# Fitting an antibody to a charged Tudor domain surface

A surface crowded with charges poses a chemical problem: each charged group that a binder covers gives up water and needs a partner in exchange. Our target, a hypervirulence associated Tudor domain-containing protein from Dikarya, mixes basic, acidic and a few nonpolar side chains across its strands and loops. The binder is an antibody Fv. All structures and binding outcomes here are computed, not measured.

Target sequence: MSSPKYMEGQKVEYHPIGGEHSSRTSTSTGKIIRVITEPDAAGSARVTVNASPHDPRYEIENDNTGKRSAVKEDNIERAIE

Starting design: VH: EVQLQESGPSLVKPSQTLSLTCSVTGDSIKDSDWSWIRKFPGNKLEYMGYIDDEDITNYHPSLKSRISITRDTSKNQYYLQLNSVTTEDTATYYCARGEPYYWGQGTSVTVSS VL: DIVLTQSPATLSVTPGDSVSLSCRASQSISKDLHWYQQKSHESPRLLIKYAYLLESGIPSRFSGSGSGTDFTLSINSVETEDFGMYFCQQDKQLPLTFGGGTKLEIK

Predicted complex (target, then binder):
Amino acid sequence: MSSPKYMEGQKVEYHPIGGEHSSRTSTSTGKIIRVITEPDAAGSARVTVNASPHDPRYEIENDNTGKRSAVKEDNIERAIE
Amino acid sequence: EVQLQESGPSLVKPSQTLSLTCSVTGDSIKDSDWSWIRKFPGNKLEYMGYIDDEDITNYHPSLKSRISITRDTSKNQYYLQLNSVTTEDTATYYCARGEPYYWGQGTSVTVSS
Amino acid sequence: DIVLTQSPATLSVTPGDSVSLSCRASQSISKDLHWYQQKSHESPRLLIKYAYLLESGIPSRFSGSGSGTDFTLSINSVETEDFGMYFCQQDKQLPLTFGGGTKLEIK
Repeated sequence: MSSPKYMEGQKVEYHPIGGEHSSRTSTSTGKIIRVITEPDAAGSARVTVNASPHDPRYEIENDNTGKRSAVKEDNIERAIE
Repeated sequence: EVQLQESGPSLVKPSQTLSLTCSVTGDSIKDSDWSWIRKFPGNKLEYMGYIDDEDITNYHPSLKSRISITRDTSKNQYYLQLNSVTTEDTATYYCARGEPYYWGQGTSVTVSS
Repeated sequence: DIVLTQSPATLSVTPGDSVSLSCRASQSISKDLHWYQQKSHESPRLLIKYAYLLESGIPSRFSGSGSGTDFTLSINSVETEDFGMYFCQQDKQLPLTFGGGTKLEIK
């Protein structure tokens, strides 16, 4: 089994919305509250994300707004603390 | 730092519309979800709904036909309208930021003839 | 709707006792369970997010645990300011729902 690159409880810098290149200048910080490895509803809008062990989603609570987003691993720039 | 304060009538007659205001200080309402919750006699809490930063609303299904939540970002206020009230709508009403993390002080509303 | 059942309804204790409050969900809510305290004449105050994350400014005698359907709020050595109502709340699924509350009162 592959392991997700990031784990629950990590603080990260990430792109809440958009693709890898469309969000290069707009990042946020937040805490990963769950790593999703199977299809599940996620984020404040409760949209089903089609996650799998090889394509996980990270549900992150934004530090500034408290809103949740579920993002692909590529949308996380780096762990911070 | 963010403070929420409810205001409005404490007494409303059956069949009328309950209108409440939440005044927010210490931060802008532009960027978060803003909620209304009520607490019935007997300590039962009901999440009524929210309005988000794009003016999209989500309401409790049991209230959907008679609830309206709106906001005025220039006044840093958001509002509850609950139509056609009955005595069963007697409660303490709270505004709150988020889903919900941070609550206002609450305002008591009695629906009575 | 997801029903949250809190027990006991009332818990009478002496300051210094350690206590546990239960919240049970009617279906799995993962860790999307938050705990609030409401003292007399005050608004609810967030204690714990996501079953176990202690909110800033909350004393370390408060802790939370659980996942899925069974959740616990623990208070190690109750202090006099801890008496009041405790509510759990889920945000896994709309509509958001609250438990019926546990009243923590002085014996």

Numbering is sequential along each chain. Binder residues are labelled heavy or light.

## Design 1

Heavy D to N at position 53 and E to K at 99 join light K to G at 31 and L to M at 94. The original charged residues form salt bridges with target K67, R46 and E8, respectively, and the leucine rests against target R46.

Provided these mutations are present, the binder's hold is predicted to loosen greatly. No reliable pose emerges. Lost charge pairing is a plausible cause, including a lysine placed beside an arginine.

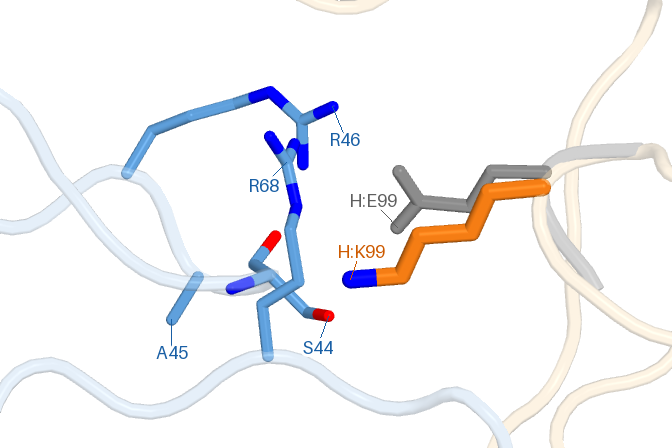
Heavy E to K at position 99 is laid onto the earlier pose, with the old side chain gray, the new orange, and target S44, R46 and R68 blue. Each close-up shows one of several predicted models, with close polar atoms joined by dashes; the text follows the consensus of the predictions, so the two can differ.

## Design 2

Heavy R to H at position 97 accompanies light L to A at 94. The arginine hydrogen-bonds to the target N64 backbone, and the leucine meets target R46.

If these are engineered in, the target is expected to find a far looser partner. The complex cannot be placed confidently, though both shorter side chains may fall short of their partners.

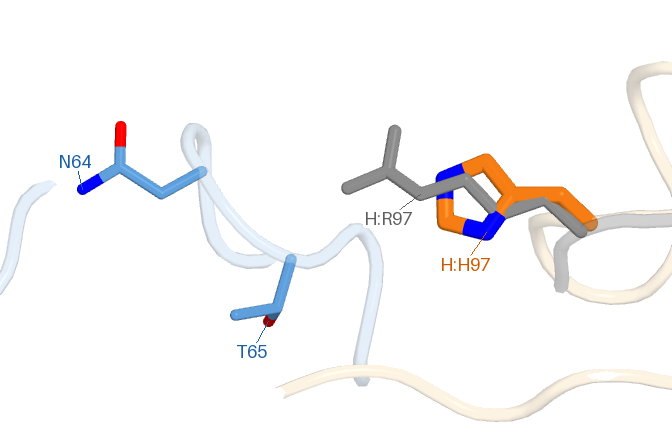
Heavy R to H at position 97 appears with target N64 and T65.

## Design 3

The mutations are heavy D to S at position 31 and E to I at 99, with light Y to I at 50 and L to V at 94. Heavy D31 grazes target T65 and K67, while heavy E99 and light L94 engage target R46. Light Y50 lies against target I33, E61 and R68, hydrogen-bonding to the glutamate.

Predicted binding strength seems far lower than for the starting design. The pose is unresolved, but isoleucine presumably cannot replace the polar contacts of glutamate or tyrosine.

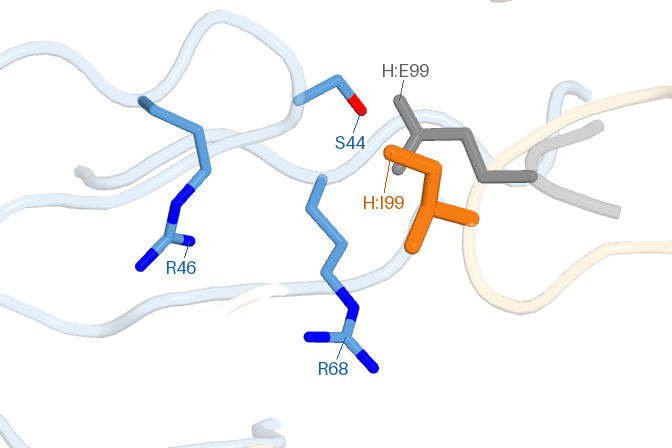
Heavy E to I at position 99 appears with target S44, R46 and R68.

## Design 4

Light Q to A at position 93 and L to F at 96 replace CDR-L3 residues that only brush target R46.

With both present, the modelled hold tightens, making this the best design so far. Light F96 packs against target R46, while light A93 has no steady contact, and heavy R97 and light L94 lose their earlier interactions. An aromatic ring may suit arginine's flat, positive group, although neither mutation is tested alone.

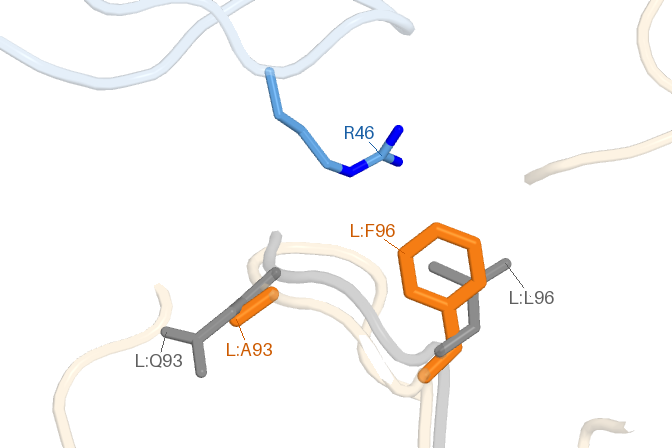
Light L to F at position 96 and Q to A at 93 appear with target R46.

## Design 5

Heavy D to E at position 52 joins light D to E at 32, D to P at 91 and F to I at 96. Heavy D52 grazes target K67, both light aspartates pair with target R68, and light D91 and F96 engage target R46.

The target is predicted to find this a looser partner than design 4. Heavy E52 gains a salt bridge to target K67, and light E32 to target R34. However, target R46 loses its aromatic neighbour and its bridges to light D91 and heavy E99, which may outweigh those gains.

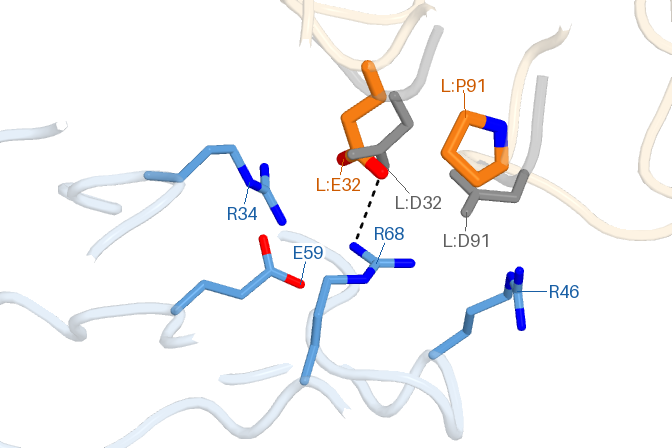
Light D to E at position 32 and D to P at 91 appear with target R34, R46, E59 and R68.

## Design 6

Heavy D to S at position 31 accompanies light D to W at 32. The former aspartate skims target T65 and K67; the latter pairs with target R68 near target E59.

Computed binding seems much weaker than for design 4. No dependable pose results, perhaps because tryptophan crowds this polar spot.

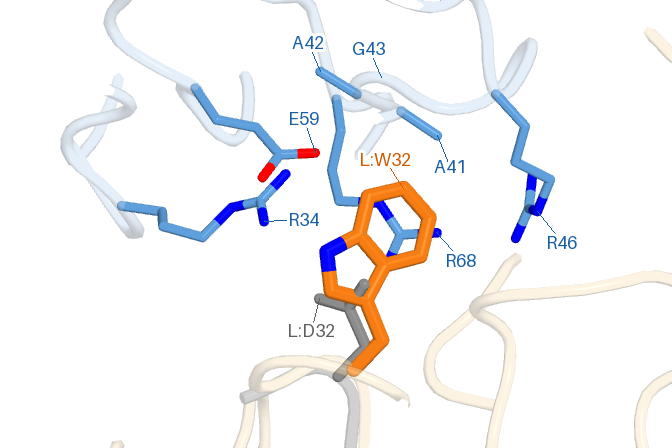
Light D to W at position 32 appears with target R34, R46, E59 and R68.

## Design 7

The light chain takes S to R at position 30, L to M at 53, L to R at 54 and D to S at 91. Light S30 grazes target R34 and D40, light L53 grazes target K31 and I33, and light L54 has no steady contact. Light D91 bridges to target R46 and R68.

Provided these are present, the predicted hold tightens, giving a new best design so far. Light R30 pairs with target D40 despite nearby target R34, and light M53 settles against target K31 and I33. Light S91 keeps a backbone hydrogen bond to target R46, and heavy R97 regains target N64. Better packing may offset lost salt bridges to target R46 and R68, but the credit belongs to the group.

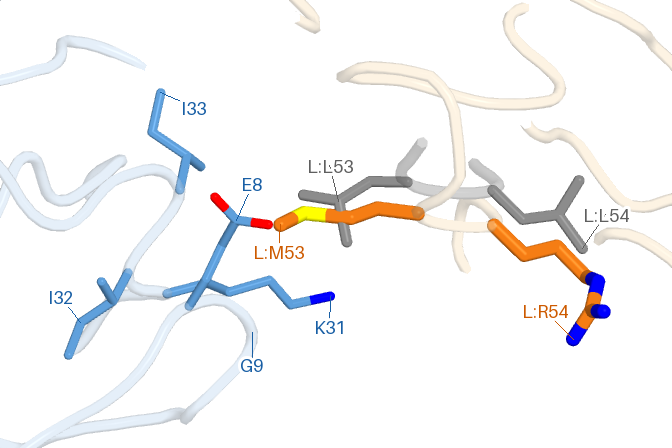
Light L to M at position 53 and L to R at 54 appear with target K31 and I33.

## Design 8

Heavy D to R at position 27 and S to T at 32 join light Y to N at 50 and F to W at 96. The original heavy residues touch target N64 and T65, respectively. Light Y50 spans target I33, E61 and R68, and light F96 now just brushes target R46.

The target is expected to find this a much looser partner than design 7. Heavy R27 adds hydrogen bonds to target N64, but light N50 gives up target E61, and heavy R97 and E99 lose polar contacts. Losing the tyrosine's reach probably contributes.

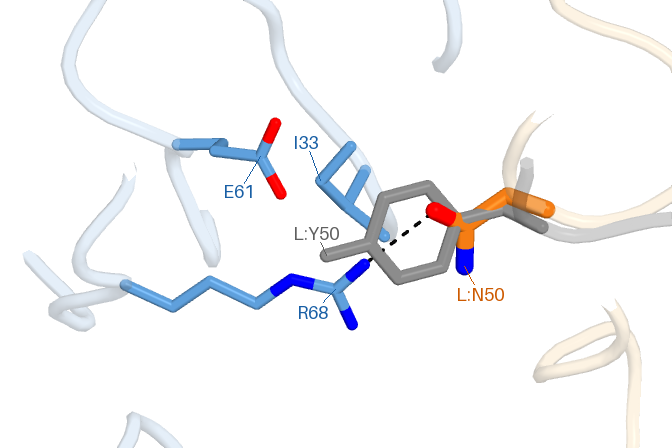
Light Y to N at position 50 appears with target I33, E61 and R68.

## Design 9

Heavy E to Y at position 99 accompanies light R to K at 30, Y to A at 50 and F to P at 96. In order, the old residues pair with target R68, pair with target D40, cover the patch around target E61, and graze target R46.

Predicted affinity seems far below that of design 7. The pose is uncertain, but stripping away the light-chain rings and an acidic partner plausibly removes too much support.

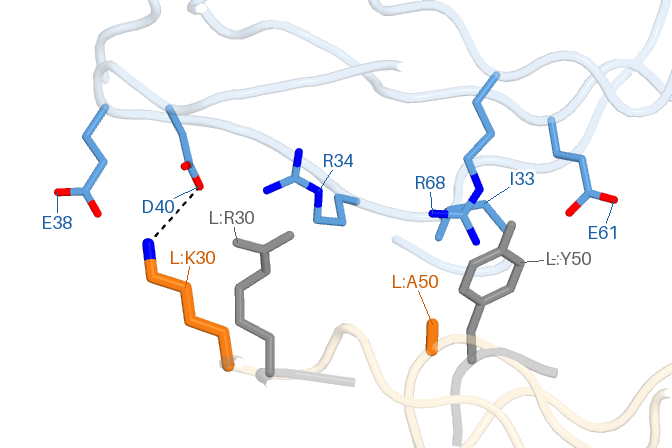
Light Y to A at position 50 and R to K at 30 appear with target I33, D40, E61 and R68.

## Design 10

Light L to P at position 94 replaces a CDR-L3 leucine lying against target R46.

With proline present, the hold is predicted to tighten, and this becomes the best design so far. Proline packs against the same arginine, so contacts do not explain the gain. Its ring may stiffen the loop in a useful shape.

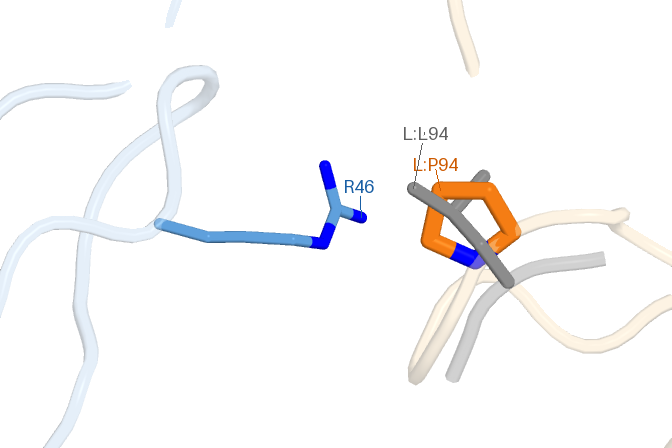
Light L to P at position 94 appears with target R46.

## Design 11

Heavy R to H at position 97 joins light R to D at 30, S to D at 91 and F to W at 96. Heavy R97 bonds to the backbone of target N64 and T65. Light R30 sits near target R34, and light S91 and F96 contact target R46.

If these are introduced, the target is predicted to find a far looser partner than design 10. No trustworthy pose forms. Histidine may again lack the reach, though it is never tested alone.

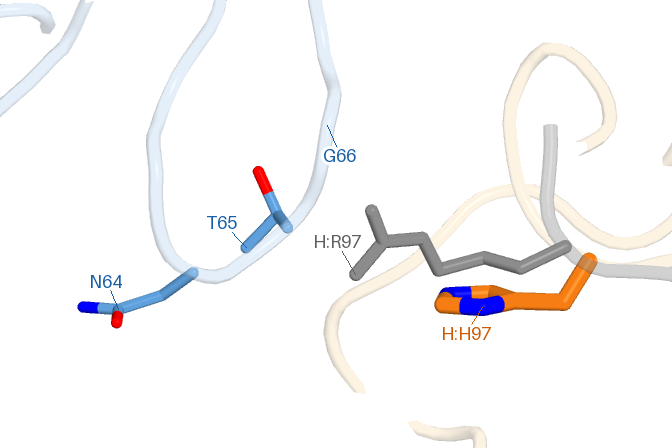
Heavy R to H at position 97 appears with target N64, T65 and G66.

## Design 12

Light Y to D at position 52 replaces a CDR-L2 tyrosine that packs against and hydrogen-bonds to target E8.

Computed binding strength seems about level with design 10, which is retained. Aspartate loses those interactions and puts like charges together, so the contacts do not explain this tolerance. Water may screen the repulsion.

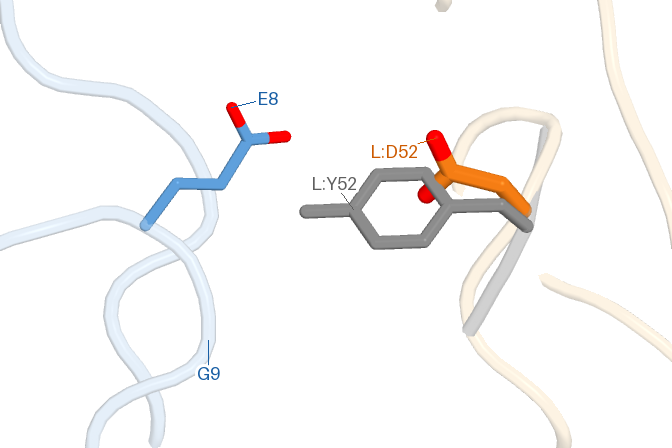
Light Y to D at position 52 appears with target E8 and G9.

## Design 13

Heavy W to G at position 34 and N to Y at 58 alter residues without steady target contacts. Light R to Y at 30 and P to L at 94 alter neighbours of target R34 and R46, respectively.

Provided these are present, the modelled hold loosens sharply against design 10. Light Y30 reaches target E8 and R34, but the pose shifts and heavy-chain contacts rearrange. Removing tryptophan may undermine the antibody's own packing, compounding the loss of proline.

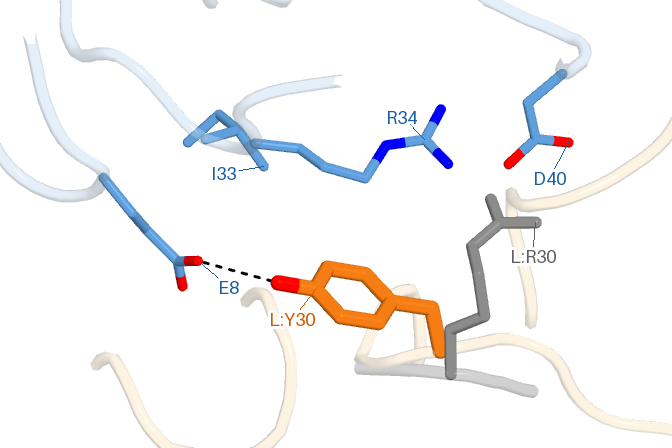
Light R to Y at position 30 appears with target E8, R34 and D40.

## Design 14

Heavy D to A at position 31, D to F at 33 and P to I at 100 join light M to L at 53. Heavy D33 bridges to target K67, and light M53 covers target K31 and I33. Heavy D31 skims target T65 and K67, as heavy P100 does target E61 and R68.

The target is expected to find this a much looser partner than design 10. Heavy F33 touches target S44 and K67 but cannot balance the lysine's charge, while light L53 no longer packs against target I33. Either loss could contribute.

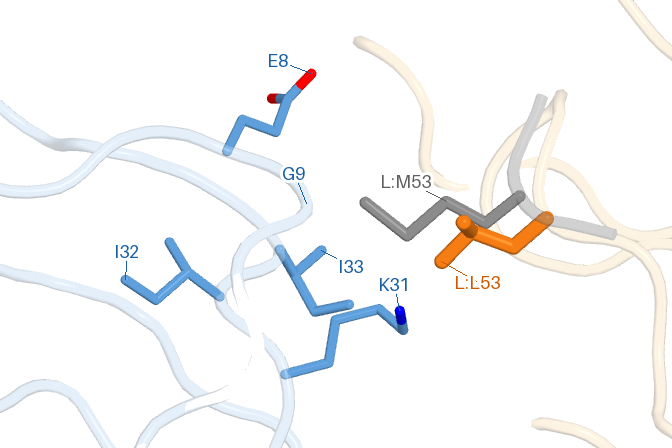
Light M to L at position 53 appears with target K31 and I33.

## Design 15

Light R to S at position 30 and M to L at 53 restore starting residues. The arginine lies near target R34, and the methionine against target K31 and I33.

Predicted binding seems far weaker than for design 10. Light S30 hydrogen-bonds to target D40 and light L53 keeps both packing partners, so local contacts explain little. Farther away, heavy-chain packing against target K67 and bonding to target N64 disappear, suggesting that one or both mutations affect how the antibody sits.

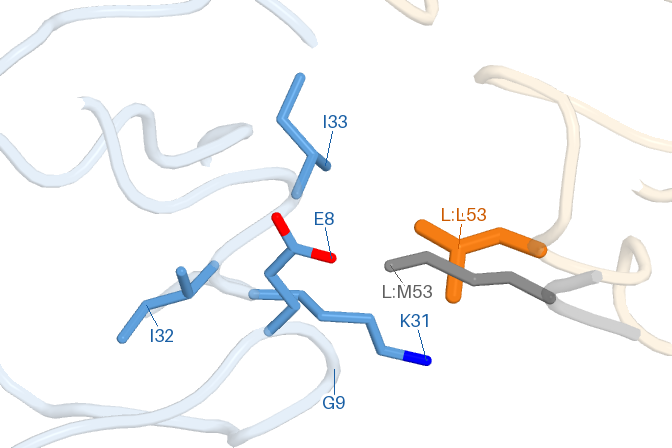
Light M to L at position 53 is shown beside target K31, I32 and I33.

## What the target asks of a binder

Design 10 is the best overall, with a confidently modelled interface and far better predicted binding than the start. It carries the mutations of designs 4, 7 and 10, all in the light chain.

Final design: VH: EVQLQESGPSLVKPSQTLSLTCSVTGDSIKDSDWSWIRKFPGNKLEYMGYIDDEDITNYHPSLKSRISITRDTSKNQYYLQLNSVTTEDTATYYCARGEPYYWGQGTSVTVSS VL: DIVLTQSPATLSVTPGDSVSLSCRASQSIRKDLHWYQQKSHESPRLLIKYAYMRESGIPSRFSGSGSGTDFTLSINSVETEDFGMYFCQQSKAPPFTFGGGTKLEIK

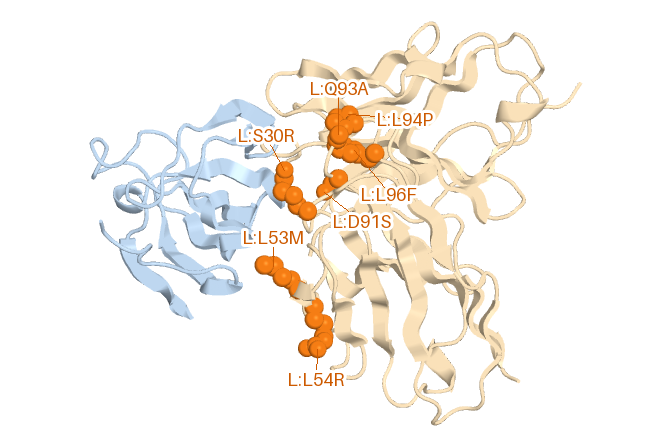
The final complex shows the target in pale blue, the binder in pale orange, and side chains changed from the start as orange spheres.

The predictions favor acids at heavy 33 and 53 for target K67 and at heavy 99 for target R68, with lysines at light 31 and 49 for target E8 and E61. Heavy S32 and the long R97 supply hydrogen bonds to the backbone around target T65. Light Y50 combines a broad ring with a hydroxyl across target I33, E61 and R68.

Around target R46, the favored arrangement is light P94, F96 and a backbone hydrogen bond from light S91, with only proline's benefit isolated. Light R30 and M53 are favored as a pair, while light 52 tolerates aspartate.

The predictions discourage shrinking light Y50 or heavy R97, removing the acids facing target K67 and R68 from the heavy chain, putting tryptophan at light 32, and hollowing out heavy W34. Each of these cautions rests on mutations made in combination.